A tryptophan on a strand of the target marks the site where an 89-residue minibinder is modelled to dock. The target is a putative cell division protein from Gammaproteobacteria, possibly just one domain of it.

Target: MNNQGQAFTPRELANYEHLPQLFGPQRAQQQVMQQYQALSQMLRPLGFSIARLELRERGSWFLTTGAGSSGPGIELLLGRDRLVEKMRRFIAIYDKTLKEQITNIASVDLRYANGLAVGWREPAAPTTAKPAVAKN

Starting binder: MKRKRFTLIFLPEDDSEENRRELRRMMRDFMRDVLREAGVSEEEFERMFEKAFEDFRKGRPAATAKSLKRDGELPGFPDEIILLRLNSQ

Here is the predicted structure of the unmutated complex.
């Protein structure tokens, strides 16, 4: 049977706030809900909501933040495991260096052990300025 | 048609042999992912990566990824590489 990430809403989220879209195989619904709760709790202090959390058939996790005052949603590629550790890495790097450019970020790939890859939405980032984090 | 830009952020910023090896691994994995989707063979990828990393390493003491942009024929290579220390609070 082809389970193409059927959308569902957990019963715990049935209030009238903006509801996230949760996708996953039917057998993984509890797992997806648990990850949503953990990741949402981590992102809320930064002002991010989760618009979409998807566990795909091959076991990879994709998260999209909600659109808001920080611009359109951002896609986070979380890979197959260790989602909380990867989210902590994102939060730390966001606080340190990404905060002021967040409206220009389209995606963040967290599948790497010792860093991440930022995909930019627009070519508006200055190319002639020295990076602030570079050591001289 | 616009090409998406990438910045690679690497966390260990100390210049040690282990951190250089880990940076090489991350850059390799990043390039492989991008080029595999473009249909580049594993052999062609290995040659392209080895050249790209060697050129990056030659400029490494004070260089950023910007010095590697002079060759626009390196698909998959990030536009910028940032070495970032998180433990400085």
């Amino acid at each position: 049977m082809n389970n193409q990430g059927q959308a569902f809403t957990p019963r715990e989220l049935a209030n009238y706030e903006h509801l996230p879209q949760l996708f996953g195989p039917q057998r993984a619904q509890q797992q997806v809900m648990q990850q949503y709760q953990a990741l949402s709790q981590m992102l809320r202090p930064l002002g991010f909501s989760i618009a979409r959390l998807e566990l795909r058939e091959r076991g990879s996790w994709f998260l999209t933040t909600g659109a808001g005052s920080s611009g359109p949603g951002i896609e986070l590629l979380l890979g197959r495991d260790r989602l909380v550790e990867k989210m902590r890495r994102f939060i730390a790097i966001y606080d340190k260096t990404l905060k002021e450019q967040i409206t220009n970020i389209a995606s963040v790939d967290l599948r790497y052990a010792n860093g991440l890859a930022v995909g930019w939405r627009e070519p508006a980032a200055p190319t002639t300025a020295k990076p602030a984090v570079a050591k001289n | 048609m616009k090409r998406k830009r990438f910045t690679l952020i690497f966390l260990p910023e100390d210049d040690s042999e282990e951190n250089r090896r880990e940076l090489r691994r991350m850059m390799r994995d990043f390039m492989r992912d991008v080029l595999r989707e473009a249909g580049v063979s594993e052999e062609e990828f290995e040659r392209m990566f080895e050249k790209a990393f060697e050129d990056f390493r030659k400029g490494r003491p004070a260089a950023t990824a910007k010095s590697l942009k002079r060759d626009g024929e390196l698909p998959g290579f990030p536009d910028e590489i940032i070495l970032l220390r998180l433990n400085s609070q």

All structures and rankings here are computed, and no affinity has been measured. Each round makes substitutions in the template, the best binder so far, and is judged against it.

Problem: Binder R85 hydrogen-bonds through its backbone to target K96, while S88 has no steady partner. What do R85E and S88F do in the first round?

Solution: The variant ranks lower. F88 reaches target A92, I93 and K96, but E85 loses its contact and the binder moves. The added ring apparently does not make up for the disturbance.

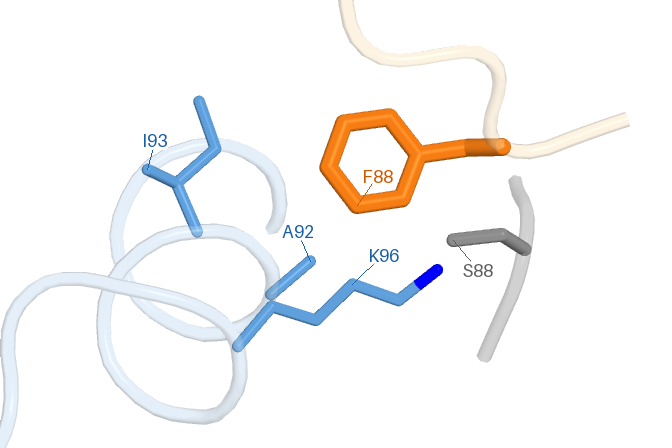
S88F near target A92, I93 and K96, with the old binder laid onto the new pose (old side chain gray, new orange, target blue). These views use one predicted model apiece and draw its polar contacts as dashes; some don't hold up in repeat predictions, and the text doesn't count them.

Problem: Binder K4 rests on target G119. Strand residue I9 lies against target I93 and L116, pairing backbones with the latter. How do K4N and I9R fare?

Solution: Predicted affinity falls sharply, and no reliable pose emerges. A charge in this hydrophobic patch is the likelier cause, though K4N may contribute.

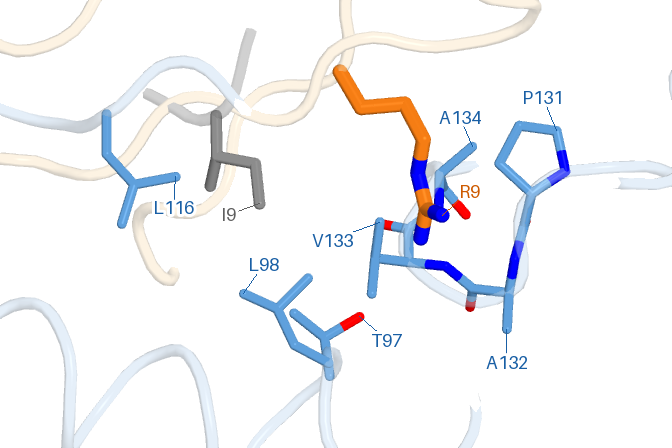
I9R near target T97, L98 and L116, with the variant laid onto the earlier pose.

Problem: Binder K4 touches target G119, and K66 grazes target T127 and P131. What follows from K4D and K66Y?

Solution: The design ranks much lower. Neither new residue holds a contact, and the binder shifts, losing the salt bridge from its D33 to target R111. Removing two positive charges may matter, but their effects cannot be separated.

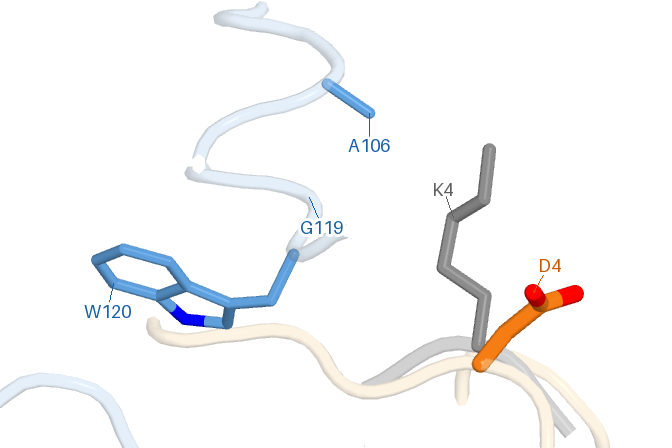
K4D beside target A106, G119 and W120.

Problem: Binder L11 nestles among target R89, I93, N114 and G115, with a backbone bond to N114. What if L11V accompanies K66Y, at the lysine grazing target T127 and P131?

Solution: The pair is predicted to bind far worse. In an altered pose, V11 keeps only I93 and the backbone bond, Y66 has no partner, and the salt bridge goes. Valine seems too short, although K66Y could also be responsible.

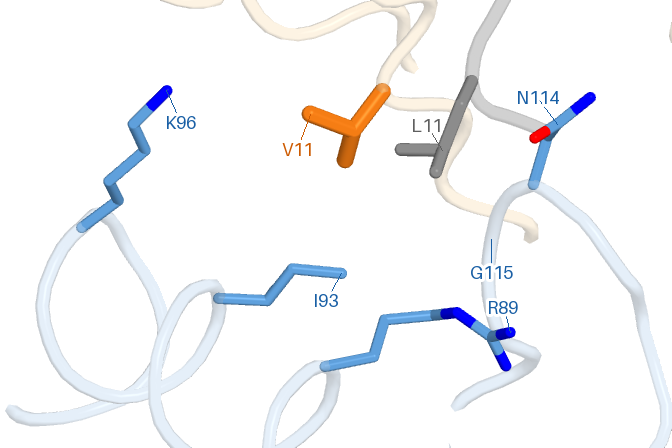
L11V among target R89, I93, K96, N114 and G115.

Problem: L11F puts a ring in that same pocket, while E22I replaces a binder helix residue that hydrogen-bonds to target N114. How does this round go?

Solution: It ranks far lower, with no trustworthy placement. The pocket may fit leucine better than either a smaller or a larger side chain, but the removed hydrogen bond clouds that inference.

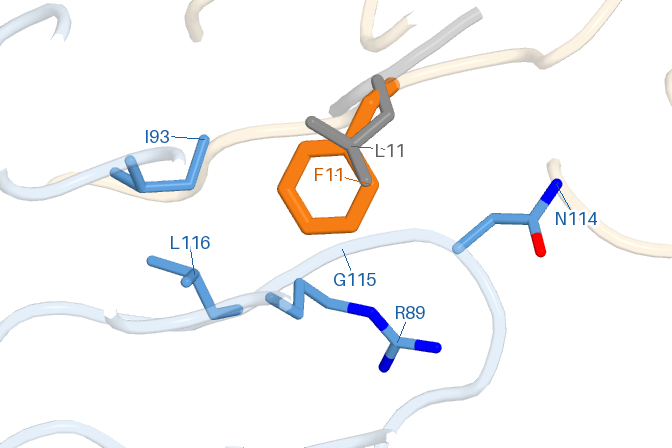
L11F among target R89, I93, N114, G115 and L116.

Problem: Binder strand residue L8 covers target A117, and K66 brushes target T127 and P131. What happens with L8S and K66R?

Solution: Predicted affinity drops steeply. R66 has no lasting contact, and S8 takes over the bonds that binder T7 made to target V118 and W120. Binder F6 moves from target G119 to W120 and P123. The strand appears to slip by one residue, suggesting that leucine helps hold it in register.

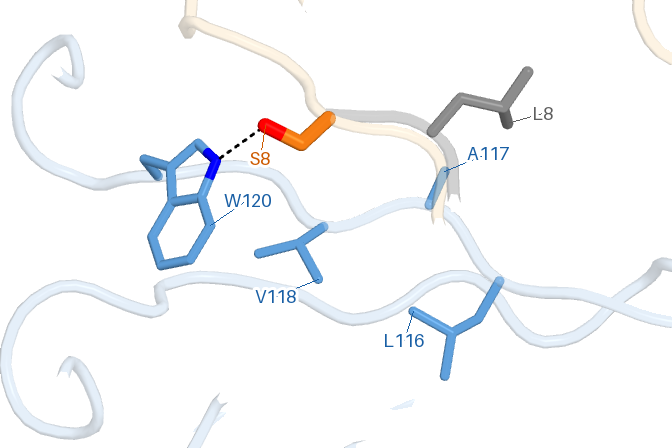
L8S beside target L116, A117, V118 and W120.

Problem: Binder helix residue F30 leans on target Y112 and A117, while I82 has no steady partner. What is the effect of F30W and I82M?

Solution: The variant is predicted to bind worse. W30 keeps the same partners, M82 gains none, and the salt bridge to target R111 disappears. The larger ring may nudge the helix without adding useful packing.

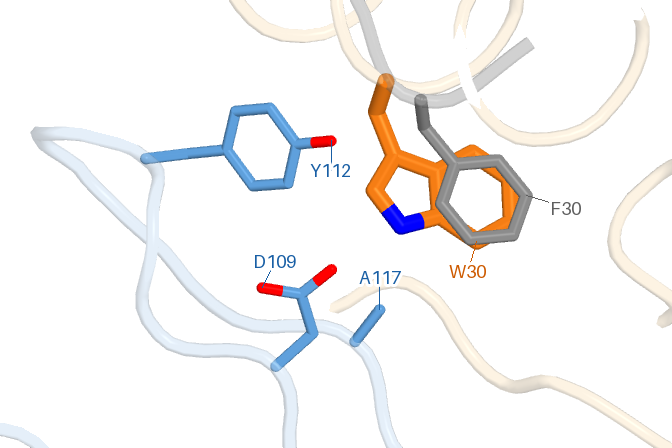
F30W near target D109, Y112 and A117.

Problem: Binder T7 pairs backbones with target V118 and both touches and hydrogen-bonds to W120. E13 has no lasting contact. Where do T7I and E13Y rank?

Solution: They rank much lower, and the model cannot place the binder confidently. Isoleucine keeps threonine's branching but lacks its hydroxyl, which may be needed beside W120. E13Y may share the blame.

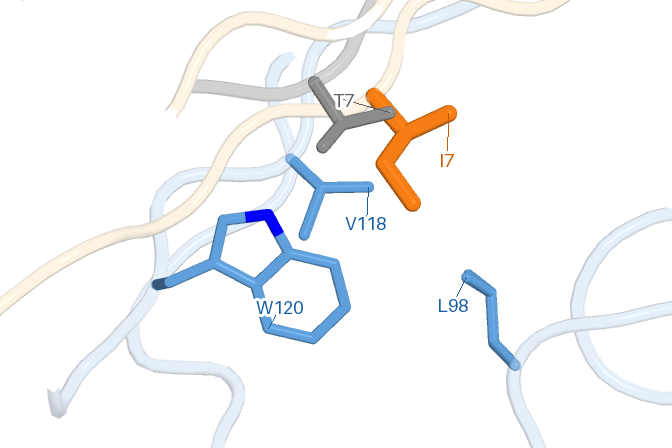
T7I near target L98, V118 and W120, with the variant laid onto the earlier pose.

Problem: Binder loop residues E13 and T64 make no steady contact with the target. What comes of E13Q and T64S?

Solution: Predicted affinity falls. Q13 reaches target N114, while S64 stays unengaged. As the binder moves, its F10 leaves N114, its M26 leaves target L116, and the salt bridge breaks, perhaps outweighing the gain.

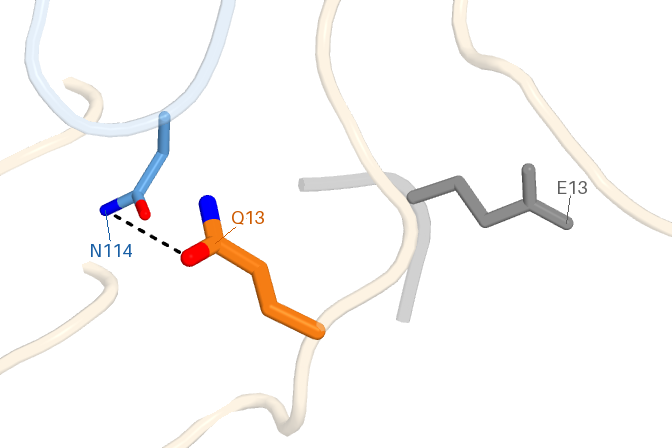
E13Q beside target N114, with the old binder laid onto the new pose.

Problem: Neither binder P78, in a loop, nor L83, in the second strand, has a steady target partner. How do P78F and L83E compare with the template?

Solution: The design ranks lower. Neither new residue engages the target, so contacts offer no explanation. The binder's own fold may suffer.

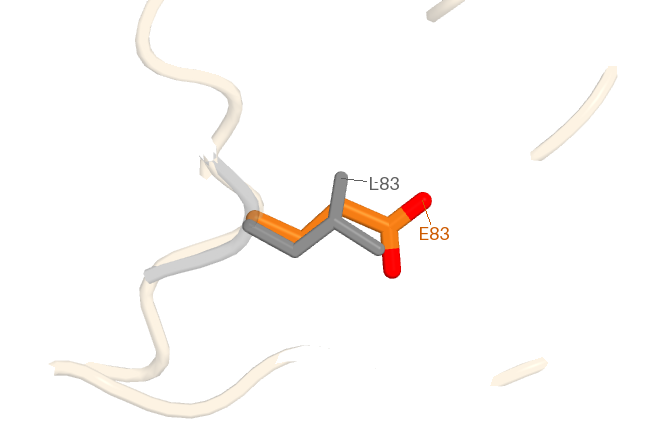
L83E, with no target residue near enough to draw.

Problem: Binder F10 sits against target N114, and L68 has no lasting contact. What do F10V and L68E do?

Solution: Predicted affinity rises, and both substitutions enter the template. V10 only skims N114 and E68 has no partner. The binder resettles, with its E13 and M26 meeting N114 and its L11 backbone gaining a further bond there. M26 leaves target G115 and L116, and the salt bridge is lost, so that bridge looks dispensable. The smaller valine may make room around N114, though L68E could contribute.

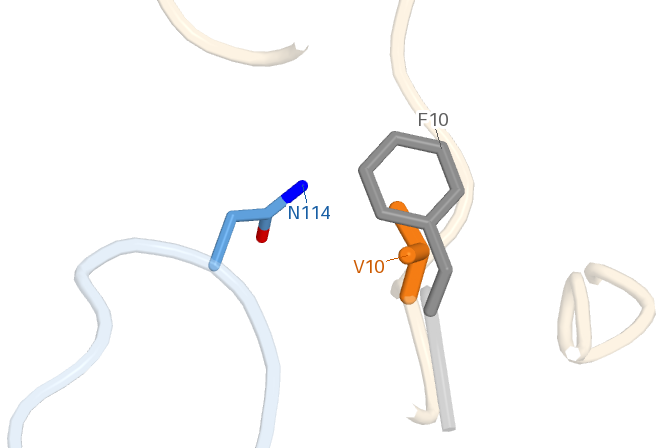
F10V beside target N114.

Problem: Binder R3 grazes target E122, and F30 lies on target Y112 and A117. What results from R3N and F30Y?

Solution: This variant is predicted to bind much worse. N3 skims target P123 and Y30 keeps its partners, but the binder shifts, losing L11's added bond to N114 and L86's contact with target T97. Like tryptophan, tyrosine may be too large or polar here.

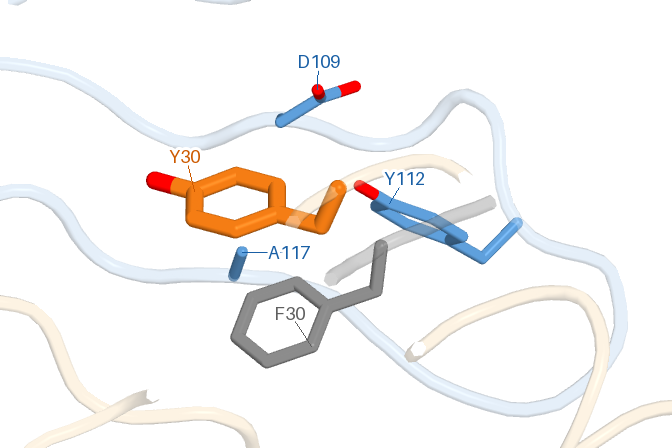
F30Y near target D109, Y112 and A117, with the old binder laid onto the new pose.

Problem: Binder I9 is wedged against target I93 and L116, and E13 now touches target N114. How does a round of I9A and E13L turn out?

Solution: It ranks far lower. L13 still meets N114 and A9 keeps the backbone bond to L116, but the side-chain packing at position 9 vanishes, and binder L86 leaves target K96. Together with I9R, this suggests a need for hydrophobic bulk.

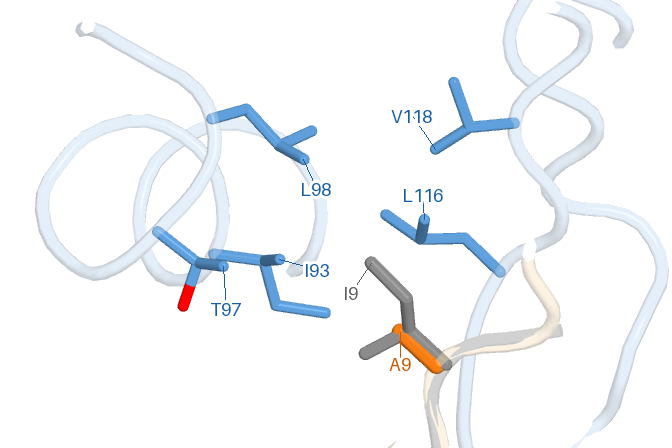
I9A among target I93, T97, L98, L116 and V118.

Problem: Binder V10 skims target N114, while E13 rests against it. What about V10A and E13K?

Solution: Predicted affinity falls a long way. A10 brushes target N114 and G115, and K13 stays on N114, but the binder moves and its L86 and N87 let go of target K96. Alanine may support the strand less well than valine or phenylalanine, or the charge reversal may hurt.

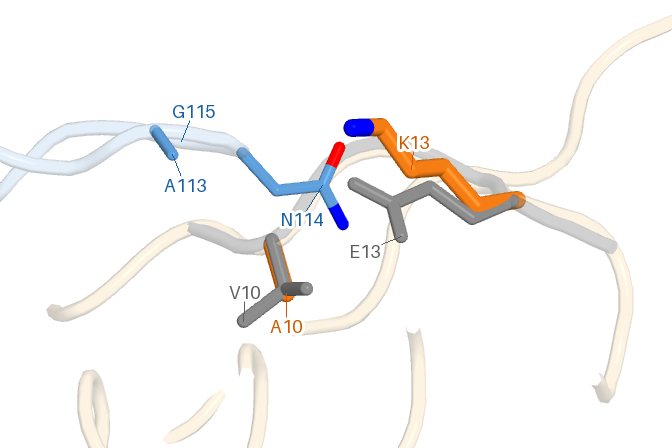
V10A and E13K near target A113, N114 and G115, with the old binder laid onto the new pose.

Problem: Binder E13 contacts target N114, and E22 now just reaches target A113. What do E13Y and E22Q bring?

Solution: The pair ranks lower. Q22 settles on A113, but Y13 only brushes N114 and binder L86 loses target K96. Glutamate may suit position 13 better, though no variant tests that alone.

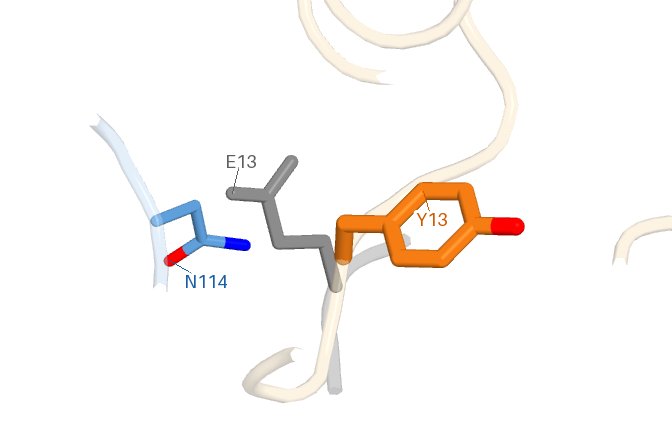
E13Y beside target N114.

Problem: With binder E22 grazing target A113 and F30 spanning target Y112 and A117, how do E22V and F30L fare?

Solution: They are predicted to bind far worse. L30 retains only A117, while V22 meets Y112. The repositioned binder loses R5's packing against target W120, L11's added bond to N114 and L86's contact with K96. Leucine may lack the reach of phenylalanine's flat ring.

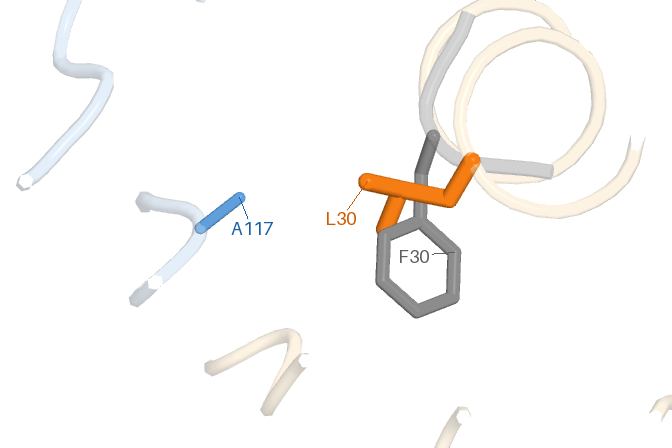
F30L beside target A117, with the old binder laid onto the new pose.

Problem: Binder R3 lightly touches target E122, and A63 has no steady partner. What is the outcome of R3L and A63I?

Solution: The variant ranks higher, and both substitutions are kept. L3 lies against target A106 and G119, while I63 stays unengaged. Leucine plausibly covers these small residues better than polar arginine or asparagine, though A63I may help indirectly.

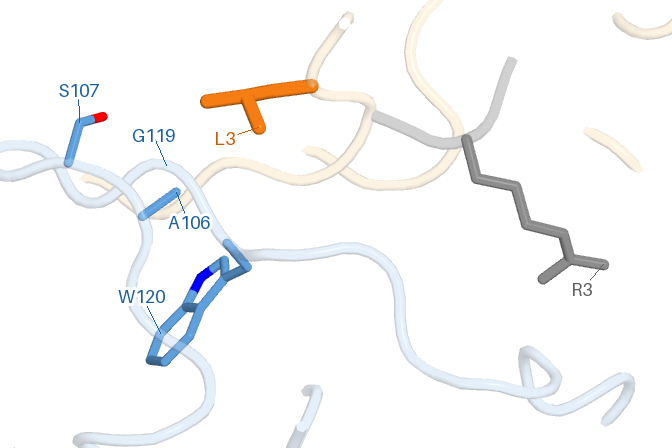
R3L near target A106, S107, G119 and W120, with the old binder laid onto the new pose.

The best design carries R3L, F10V, A63I and L68E. It ranks above the start, with a confidently modelled interface.

Final binder: MKLKRFTLIVLPEDDSEENRRELRRMMRDFMRDVLREAGVSEEEFERMFEKAFEDFRKGRPAITAKSEKRDGELPGFPDEIILLRLNSQ

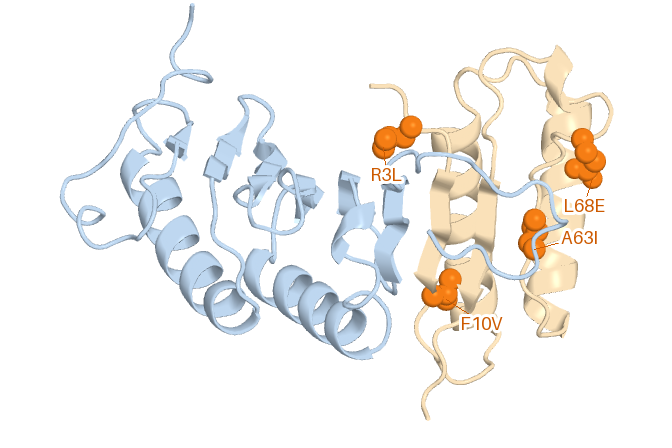
The final complex, with the target pale blue, the binder pale orange and the changed side chains as orange spheres.

Because substitutions come in pairs, single-position preferences remain inferences. The predictions favor a binder strand held in register, with the backbones of R5, T7, I9 and L11 bonded to target W120, V118, L116 and N114. Along it, they favor leucine at 3 over target A106 and G119, threonine's hydroxyl beside W120, leucine at 8 over A117, isoleucine at 9 against I93 and L116, valine at 10, and leucine at 11 between R89, I93 and N114.

Around that strand, they favor glutamate at 13 hydrogen-bonding to target N114, binder M26 and F30 against target Y112, and binder L86 and N87 holding target K96. They disfavor charge or lost bulk at 9, serine at 8, and resizing the side chains at 11 or 30. A new contact seems worth little if it unsettles this arrangement.